User: The target is an ASCH domain-containing protein from Hyphomicrobiales, possibly just one domain of it, and the binder is an antibody Fv.

Target sequence: MAHVRAQIRAWLAMNLTGSAEAGKNVYEQRTLPLSKQDVPALIFSVQGERVTTIDLSSRQQRIVTVRVTAVVKGDNATGSDTLDALGAFVEEKIAATPKLGGFVKYYEYLGSNFAFNSDGERTLCMLSMDFALAVFTRREDPETAI

Starting binder: VH: QVQLQESGPGLVKPSETLSLTCTVSGGSVGNIIYAWGWIRQPPGKGLEWIGSIRNGRDADYNPSLKSRVTISVDTSKNQFSLKMNSMTAADTAVYYCARAAILIPSRPGQKPSFYFDYWGQGTLVTVSS VL: QSALTQPPSVSGAPGQRVAISCTGSSAYIGPSTTVHWYQQLPRTAPKLLIYGNNKRPSGVPDRFSGSQSGTSASLVITGLQPEDEADYFCQSELKNPIIFVFGTGTKVTVL

Here is the predicted structure of the unmutated complex.
Amino acid sequence: MAHVRAQIRAWLAMNLTGSAEAGKNVYEQRTLPLSKQDVPALIFSVQGERVTTIDLSSRQQRIVTVRVTAVVKGDNATGSDTLDALGAFVEEKIAATPKLGGFVKYYEYLGSNFAFNSDGERTLCMLSMDFALAVFTRREDPETAI
Amino acid sequence: QVQLQESGPGLVKPSETLSLTCTVSGGSVGNIIYAWGWIRQPPGKGLEWIGSIRNGRDADYNPSLKSRVTISVDTSKNQFSLKMNSMTAADTAVYYCARAAILIPSRPGQKPSFYFDYWGQGTLVTVSS
Amino acid sequence: QSALTQPPSVSGAPGQRVAISCTGSSAYIGPSTTVHWYQQLPRTAPKLLIYGNNKRPSGVPDRFSGSQSGTSASLVITGLQPEDEADYFCQSELKNPIIFVFGTGTKVTVL
Repeated sequence: MAHVRAQIRAWLAMNLTGSAEAGKNVYEQRTLPLSKQDVPALIFSVQGERVTTIDLSSRQQRIVTVRVTAVVKGDNATGSDTLDALGAFVEEKIAATPKLGGFVKYYEYLGSNFAFNSDGERTLCMLSMDFALAVFTRREDPETAI
Repeated sequence: QVQLQESGPGLVKPSETLSLTCTVSGGSVGNIIYAWGWIRQPPGKGLEWIGSIRNGRDADYNPSLKSRVTISVDTSKNQFSLKMNSMTAADTAVYYCARAAILIPSRPGQKPSFYFDYWGQGTLVTVSS
Repeated sequence: QSALTQPPSVSGAPGQRVAISCTGSSAYIGPSTTVHWYQQLPRTAPKLLIYGNNKRPSGVPDRFSGSQSGTSASLVITGLQPEDEADYFCQSELKNPIIFVFGTGTKVTVL
């Protein structure tokens, strides 16, 4: 059994794979840099967590912040359409979590940011999306969501 | 330890629909970090992936079979199922259910990949008049 | 037609080294992909043998090793044992939609 943060990373990899635009180009951020041949892509990372003790029964609420970044090549108009398609895919996959398995009890979409840069002859367009995922564990067992 | 067990008819008539069920024990079919798949093997031949399902609803199918295959999940019974229409003699095979895990690569440029870490023992399905 | 090609058979005496190749186009085997291997003993289900090109699950002896280079992957059995007589399959996958592909299979015979 792995830590619930590691299980969240496995879930992100499993469930962000298969978009029409990015396909299998799904990467954990710590494996950067990407080849430019690997775009369009979705890049995910666990940004951090806040832990609150709920009661004397040693239950803990973990608010795990994850970031998913869509990266595309193209001009601003073409790039924006593809980024929005990837964004919709990501939002739909995160929304399915509370309905299946119960591992993440609830979530909050925190917001998103667009960014653009040039890498020679092509513009890279990025959309970063942040989510707060609520996972509950016992203090003594951070590998089991309750 | 996760265990998978296929069940269903061993004999199917041509043009009829095959219905197989895989019962999962020692784990949950609803576990969001796994996928649940069906693979078949004609007698004396190799392995052919039929399809897999993620999140209880996101199914991927072998393109050569997609038009006649449906995979579904029943979380209340901890089962997932295969339905294959229009069976022919060419569909005679041992049918396996299996769990797929995802490998998150540690090297730059590698993509996530799926592998089947637990398999059922298989059930022979014969298509014959 | 299978996208991953393996030799139909290889053989060796006990204690010898055998190697099984798995070849495909760059869409199936390349720098960004990984290959997994399964062992199928006679009349049994396949069992995971190697994952992630070269990783052994618990319980798999270290005489089994895997590697990947270019558009080819290889499974090597050193110190061949009679119980290694089985069929061996490689596996990879394509991109969107997710499509899993198994190799044509290799029968290992222990002489």

Where does the antibody sit?

Expert: It covers a target helix bearing Ala10, Trp11, Ala13 and Met14, the loop and strand from Thr17 to Glu28, and nearby patches around Asp38, Lys93 and Leu100. Every structure and outcome here is computed, and no binding has been measured. Numbering is sequential along each chain, without an antibody scheme. Each variant is compared with the parent sequence, meaning the best design so far.

User: Heavy-chain Pro105 grazes target Thr31. Would Pro105→Leu hurt how this binder sticks to the target?

Expert: Yes, it's predicted to hurt. The variant has no reliable pose, so contacts cannot explain the loss. The CDR-H3 loop may not accommodate a larger side chain here.

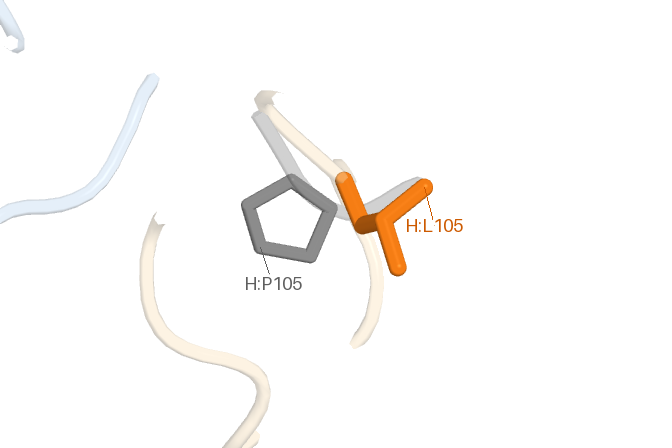
Heavy-chain Pro105→Leu, with the old side chain gray and the new one orange; target residues, blue in close-ups, are too distant to appear. Here and below, any dashes link polar atoms that lie close in one sampled model; the discussion ignores those that don't recur across predictions.

User: Heavy-chain Ile32 rests on target Trp11, Leu100 and Phe103. Heavy-chain Arg54 hydrogen-bonds to the backbone of target Met14 and Thr17. Tag the Ile32→Gln plus Arg54→Leu variant with one of: better, worse, tie.

Expert: Worse, by a large predicted margin, with no dependable pose. Making a hydrophobic contact polar while removing a hydrogen-bond donor could weaken two anchors at once, though their shares cannot be separated.

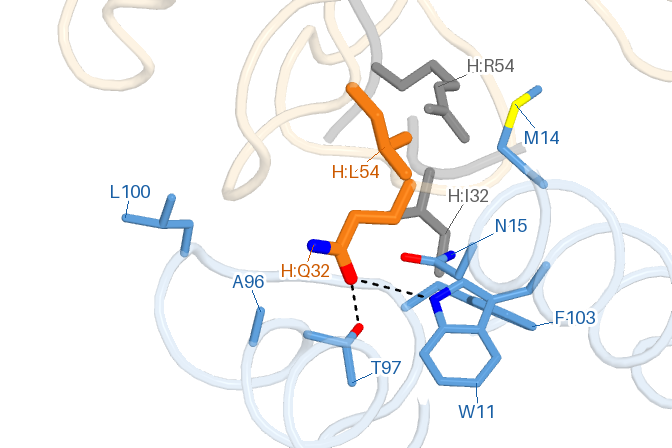
Heavy-chain Ile32→Gln and Arg54→Leu, with target Trp11, Met14, Leu100 and Phe103.

User: Heavy-chain Ile102 contacts target Ala10, Ala13 and Met14, and heavy-chain Pro112 lies against target Val26. Do Ile102→Val and Pro112→Val compromise recognition of the target?

Expert: No, predicted recognition improves, and both enter the parent sequence. Heavy-chain Val102 keeps the two alanine contacts. Heavy-chain Val112 nestles among target Ala13, Val26 and Phe44 and forms a backbone hydrogen bond with Val26. Valine has the backbone NH that proline lacks, which plausibly lets it pair with the target strand.

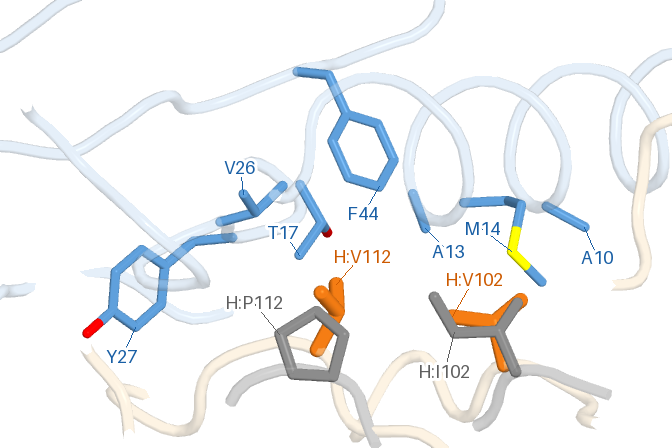
Heavy-chain Pro112→Val and Ile102→Val, with target Ala10, Ala13, Met14, Val26 and Phe44.

User: Heavy-chain Ile33 meets target Ala10 and Trp11, while heavy-chain Ile104 meets target Arg9, Ala13, Glu28 and Phe44. Does the Ile33→Met plus Ile104→Tyr variant hold on more tightly?

Expert: Seemingly not; its predicted grip loosens sharply. No trustworthy pose emerges. Both isoleucines lie against the target helix, where a longer or bulkier side chain may not fit.

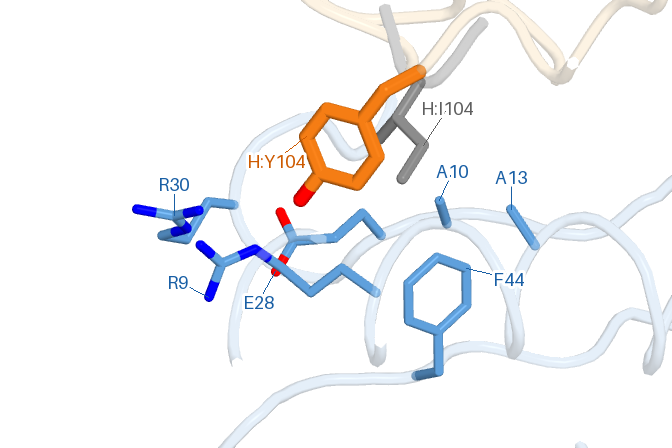
Heavy-chain Ile104→Tyr, with target Arg9, Ala13, Glu28 and Phe44.

User: Heavy-chain Arg57 brushes target Ala96, and light-chain Leu94 brushes target Lys24. Would Arg57→Tyr with Leu94→Trp hurt binding?

Expert: Yes, the pair is predicted to hurt. The tyrosine hydrogen-bonds to target Asn15, Thr97 and the Lys93 backbone, while the tryptophan stays peripheral. However, heavy-chain Arg54, Asn55 and Asp58 lose their polar links to target Thr17, Asn15 and Lys93, respectively. The new bonds apparently do not repay that disruption.

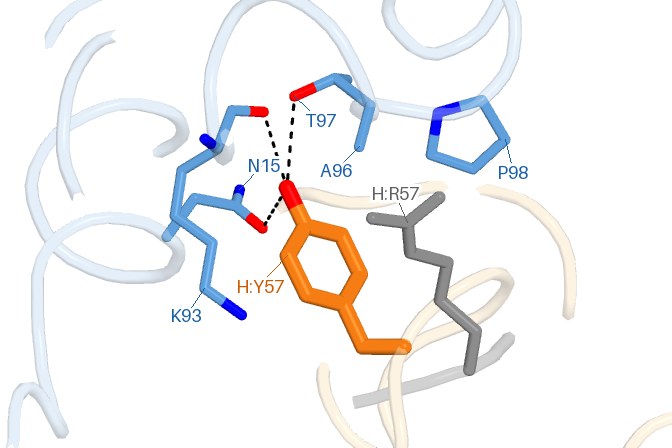
Heavy-chain Arg57→Tyr, with target Asn15, Lys93, Ala96 and Thr97.

User: Light-chain Pro97 has no consistent target contact. Is the Pro97→Lys variant better, worse or a tie?

Expert: Better, as predicted here, so the lysine is kept. It only skims target Lys24, and light-chain Glu93 loses a backbone hydrogen bond to that residue. The contacts do not explain the gain; removing proline may let CDR-L3 settle differently.

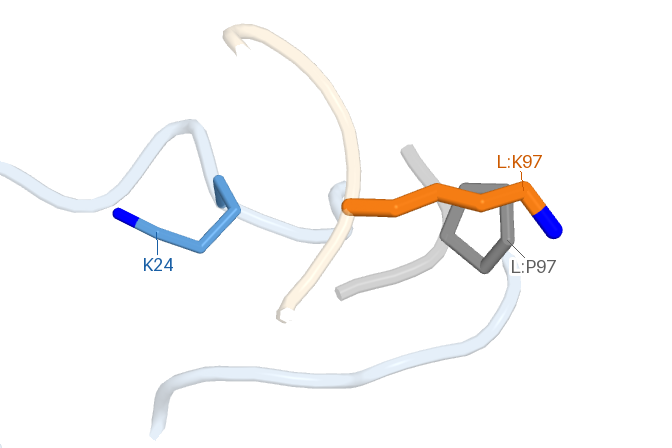
Light-chain Pro97→Lys, with target Lys24.

User: Heavy-chain Tyr34 just reaches target Met14, and light-chain Ile98 sits against target Thr17, Gly18 and Lys24. Do Tyr34→Leu and Ile98→Glu compromise recognition?

Expert: Yes, predicted recognition is badly compromised. The leucine stays marginal, and the glutamate keeps only a faint contact with target Thr17. Heavy-chain Asn55 and Asp58 also lose their bonds to target Asn15 and Lys93. A carboxylate probably substitutes poorly for hydrophobic packing on this loop, although the leucine may contribute.

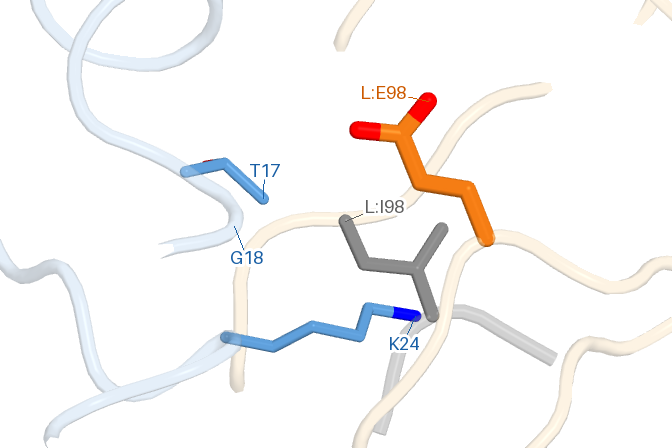
Light-chain Ile98→Glu, with target Thr17, Gly18 and Lys24.

User: Heavy-chain Gln110 grazes target Tyr27. Does a variant combining Gln110→Asp with light-chain Ile98→Tyr, at that same loop contact, hold on more tightly?

Expert: Seemingly not; its modelled grip loosens. The aspartate still grazes target Tyr27, but the new tyrosine scarcely reaches target Thr17. Both charged and aromatic replacements lose the isoleucine's packing, suggesting that its shape matters.

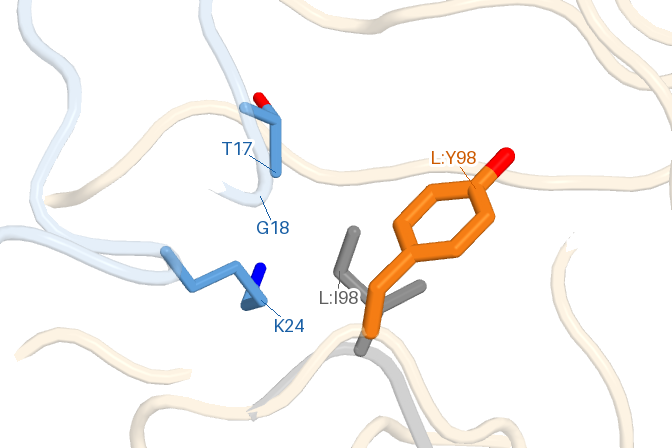
Light-chain Ile98→Tyr, with target Thr17, Gly18 and Lys24.

User: Heavy-chain Ile32 contacts target Trp11, Leu100 and Phe103, with a backbone bond to Asn15. Heavy-chain Phe114 covers target Met14 and Thr17. Would Ile32→Glu with Phe114→Leu hurt binding?

Expert: No, likely no real effect is the prediction, and the parent sequence stays. The glutamate hydrogen-bonds to target Trp11 and the Phe103 backbone, and the leucine retains target Met14. New polar bonds may offset the reduced packing here and elsewhere in CDR-H3.

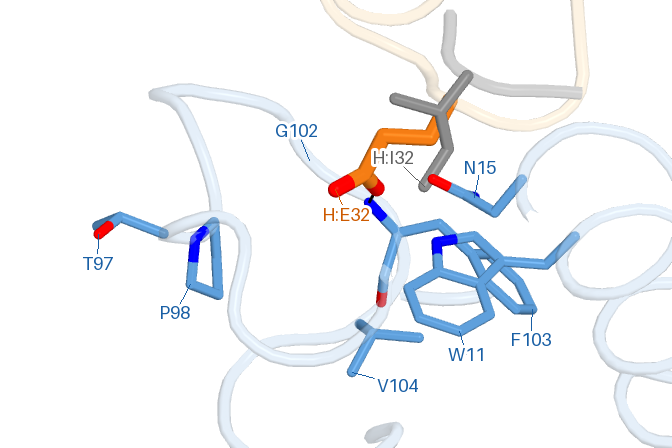
Heavy-chain Ile32→Glu, with target Trp11, Asn15 and Phe103.

User: Heavy-chain Ala35 touches target Met14. Heavy-chain Asn55 hydrogen-bonds to target Asn15 and leans on target Leu100. Tag the Ala35→Leu plus Asn55→Phe variant: better, worse or tie.

Expert: Worse, in the prediction. The leucine still meets target Met14, but the phenylalanine loses the hydrogen bond and hardly reaches target Leu100. Heavy-chain Arg54 trades its bonds to the target backbone for one to Asn15. The added bulk probably shifts the antibody on the helix.

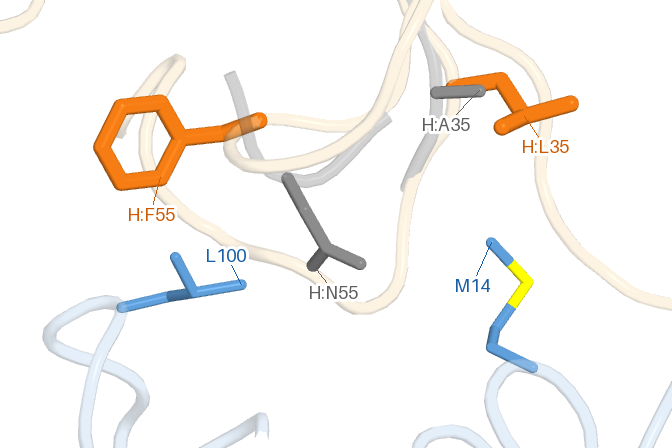
Heavy-chain Asn55→Phe and Ala35→Leu, with target Met14 and Leu100 and the old binder overlaid on the new pose.

User: Heavy-chain Gly56 makes no stable contact, and light-chain Lys95 only skirts target Lys24, Asn25 and Asp38. Do Gly56→Leu and Lys95→Arg compromise recognition?

Expert: No, modelled recognition improves, and both carry forward. The arginine lies along target Gln37 and forms a salt bridge with target Asp38, while the leucine lightly touches target Leu100. Arginine's longer reach and broad charged tip may suit the aspartate, but neither substitution is tested alone.

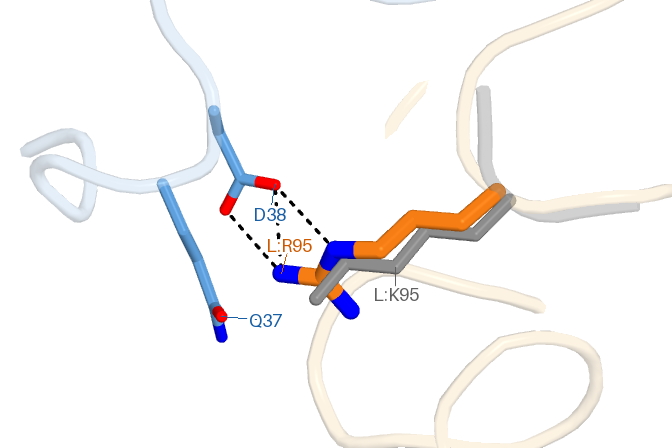
Light-chain Lys95→Arg, with target Gln37 and Asp38.

User: Heavy-chain Arg54 bonds to the backbone of target Met14 and Thr17, and light-chain Asn96 pairs backbones with target Lys24. Does the Arg54→Leu plus Asn96→Gln variant hold on more tightly?

Expert: Seemingly not; its computed grip loosens. The leucine still contacts target Met14, but its side chain cannot hydrogen-bond. The glutamine only brushes target Gly23, Lys24 and Gln37. Losing bonds to the target backbone at both sites is the likely cost.

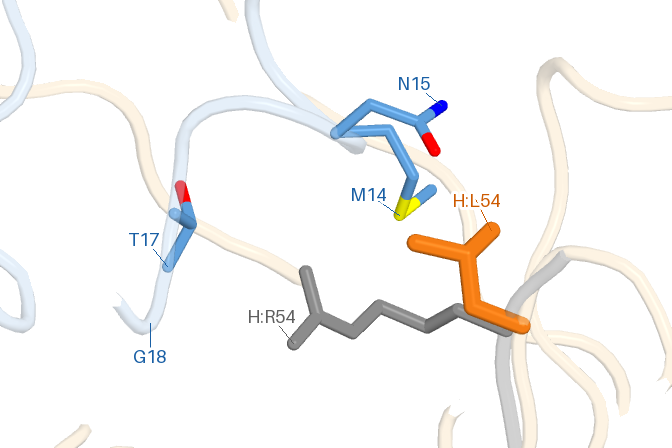
Heavy-chain Arg54→Leu, with target Met14, Asn15, Thr17 and Gly18.

User: Heavy-chain Gly30 grazes target Leu100, and heavy-chain Ser106 has no lasting contact. Would Gly30→Glu with Ser106→Lys hurt how the binder sticks?

Expert: No, no real effect is expected, and neither is kept. The glutamate remains at the edge of target Leu100, and the lysine finds no partner. Both charges probably stay in solvent.

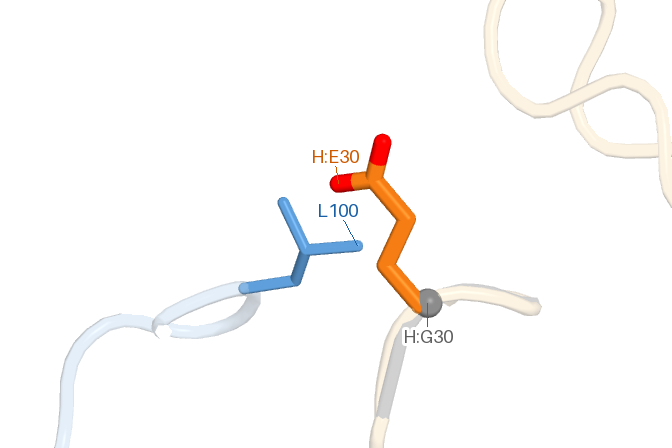
Heavy-chain Gly30→Glu, with target Leu100.

User: Heavy-chain Ile32 now rests on target Trp11, Leu100, Gly101 and Phe103, while heavy-chain Tyr34 skims target Met14. Tag the Ile32→Leu plus Tyr34→Lys variant: better, worse or tie.

Expert: Better, by prediction, and it becomes the parent sequence. The leucine packs only against target Leu100, and the lysine remains marginal. Elsewhere, the backbone of heavy-chain Gln110 gains a hydrogen bond to target Thr31. Local contacts do not explain the improvement, which may reflect a small change in seating.

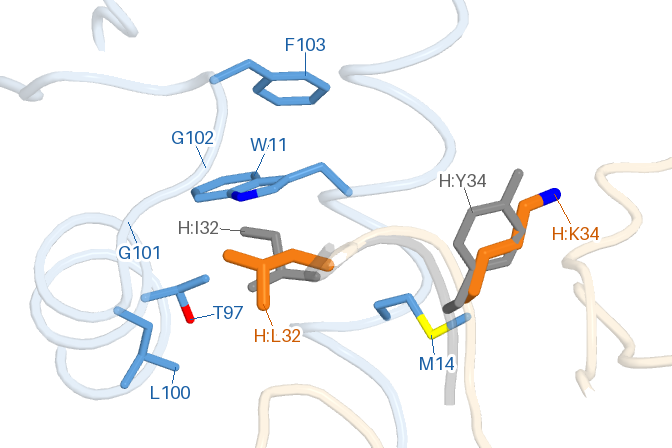
Heavy-chain Ile32→Leu and Tyr34→Lys, with target Trp11, Met14, Leu100 and Phe103.

User: Heavy-chain Pro105 and light-chain Leu94 lightly touch target Thr31 and Lys24, respectively. Do Pro105→Gly and Leu94→Met compromise recognition?

Expert: No, predicted recognition is essentially unaffected, so the parent sequence stands. The glycine makes no regular contact, the methionine stays peripheral, and light-chain Arg95 loses a hydrogen bond to target Ser35. Tolerance of glycine suggests that the earlier trouble with heavy-chain Pro105→Leu comes from adding leucine more than from losing proline.

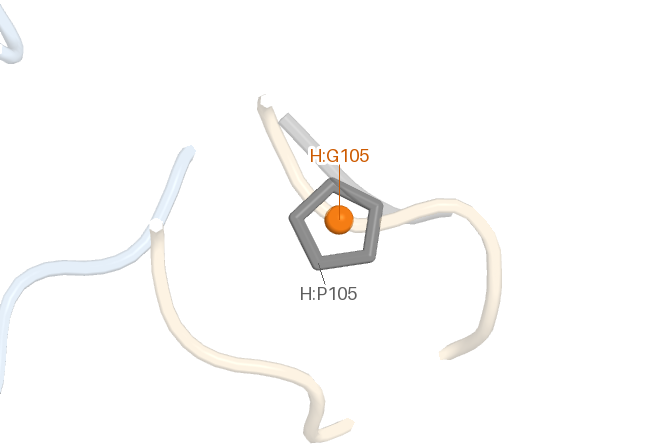
Heavy-chain Pro105→Gly, with no target residue near enough to draw.

User: Heavy-chain Ala100 has no persistent target contact. Heavy-chain Val112 sits among target Ala13, Val26 and Phe44, pairing backbones with Val26. Does the Ala100→Leu plus Val112→Trp variant hold on more tightly?

Expert: Seemingly not; its predicted grip loosens greatly. The tryptophan retains only target Ala13, without the backbone bond, and heavy-chain Ile104 loses target Phe44. The indole is probably too large for this spot. The leucine gains no target contact but could disturb the loop's base.

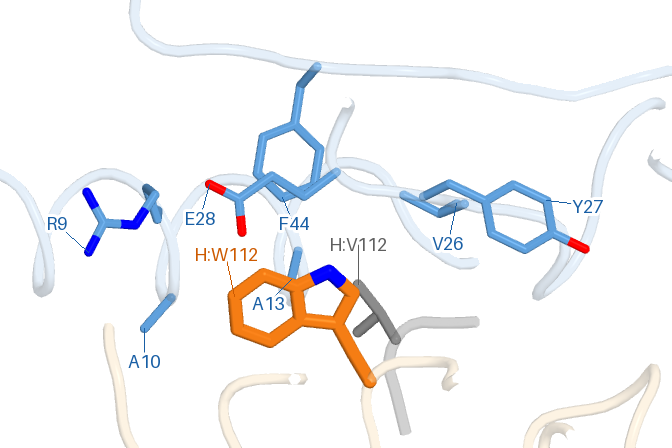
Heavy-chain Val112→Trp, with target Ala13, Val26, Tyr27 and Phe44.

User: Starting from those same valine contacts, would heavy-chain Val112→Pro alone hurt binding?

Expert: Yes, it's predicted to hurt. Proline keeps target Ala13 but loses the packing on target Val26 and Phe44, along with the backbone bond. This reversion isolates the valine's benefit, which likely combines strand pairing with a snug fit.

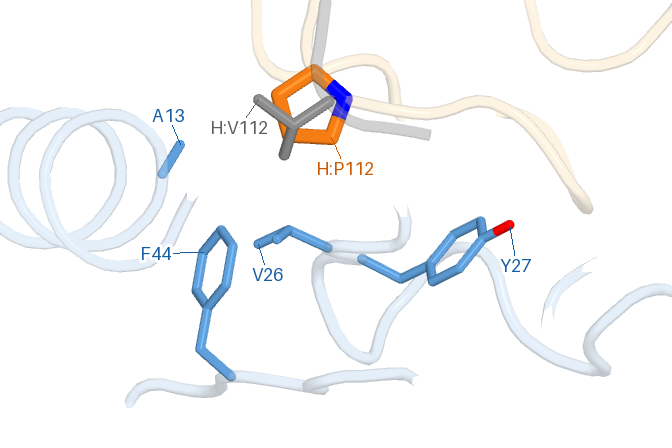
Heavy-chain Val112→Pro, with target Ala13, Val26, Tyr27 and Phe44.

User: Which design comes out best overall?

Expert: The one carrying heavy-chain Ile32→Leu, Tyr34→Lys, Gly56→Leu, Ile102→Val and Pro112→Val, with light-chain Lys95→Arg and Pro97→Lys. It is predicted to be far better than the start, and its interface is modelled with confidence.

Its sequence: VH: QVQLQESGPGLVKPSETLSLTCTVSGGSVGNLIKAWGWIRQPPGKGLEWIGSIRNLRDADYNPSLKSRVTISVDTSKNQFSLKMNSMTAADTAVYYCARAAVLIPSRPGQKVSFYFDYWGQGTLVTVSS VL: QSALTQPPSVSGAPGQRVAISCTGSSAYIGPSTTVHWYQQLPRTAPKLLIYGNNKRPSGVPDRFSGSQSGTSASLVITGLQPEDEADYFCQSELRNKIIFVFGTGTKVTVL

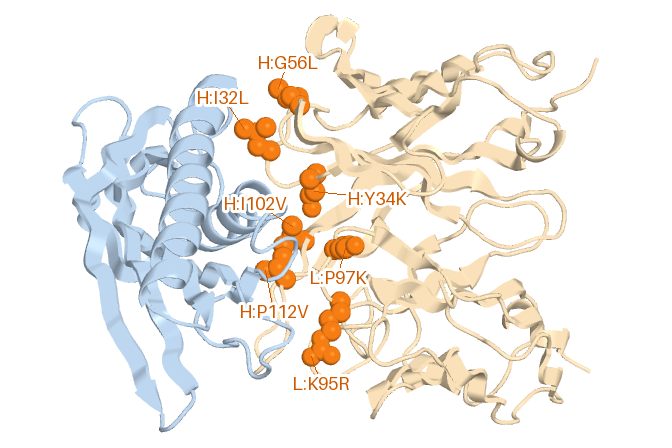
The whole final complex, with the target pale blue, the binder pale orange and side chains that differ from the start as orange spheres.

User: What does this target want from a binder?

Expert: The predictions favor moderately sized hydrophobic side chains against the target helix and neighboring strands. The clearest case is heavy-chain Val112, which fits target Ala13, Val26 and Phe44 and offers a backbone NH. Heavy-chain Ile33, Val102, Ile104 and Phe114 extend that surface, heavy-chain Leu32 and Leu56 cover target Leu100, and light-chain Ile98 meets target Thr17.

Around this core, they favor polar groups with definite partners. Heavy-chain Arg54 bonds to the backbone of target Met14 and Thr17, and light-chain Asn96 to that of target Lys24. Heavy-chain Lys111 and light-chain Arg95 supply positive charge to target Asp38, while heavy-chain Asp58 and light-chain Glu93 pair with target Lys93 and Lys24, respectively.

They disfavor proline at heavy-chain 112 or light-chain 97, and leucine at heavy-chain 105. Less certainly, because the substitutions come in pairs, they disfavor aromatics at heavy-chain 55, 57, 104 and 112, and replacing heavy-chain Arg54 or light-chain Ile98. New contacts appear to be a poor trade when they displace established hydrogen bonds and salt bridges.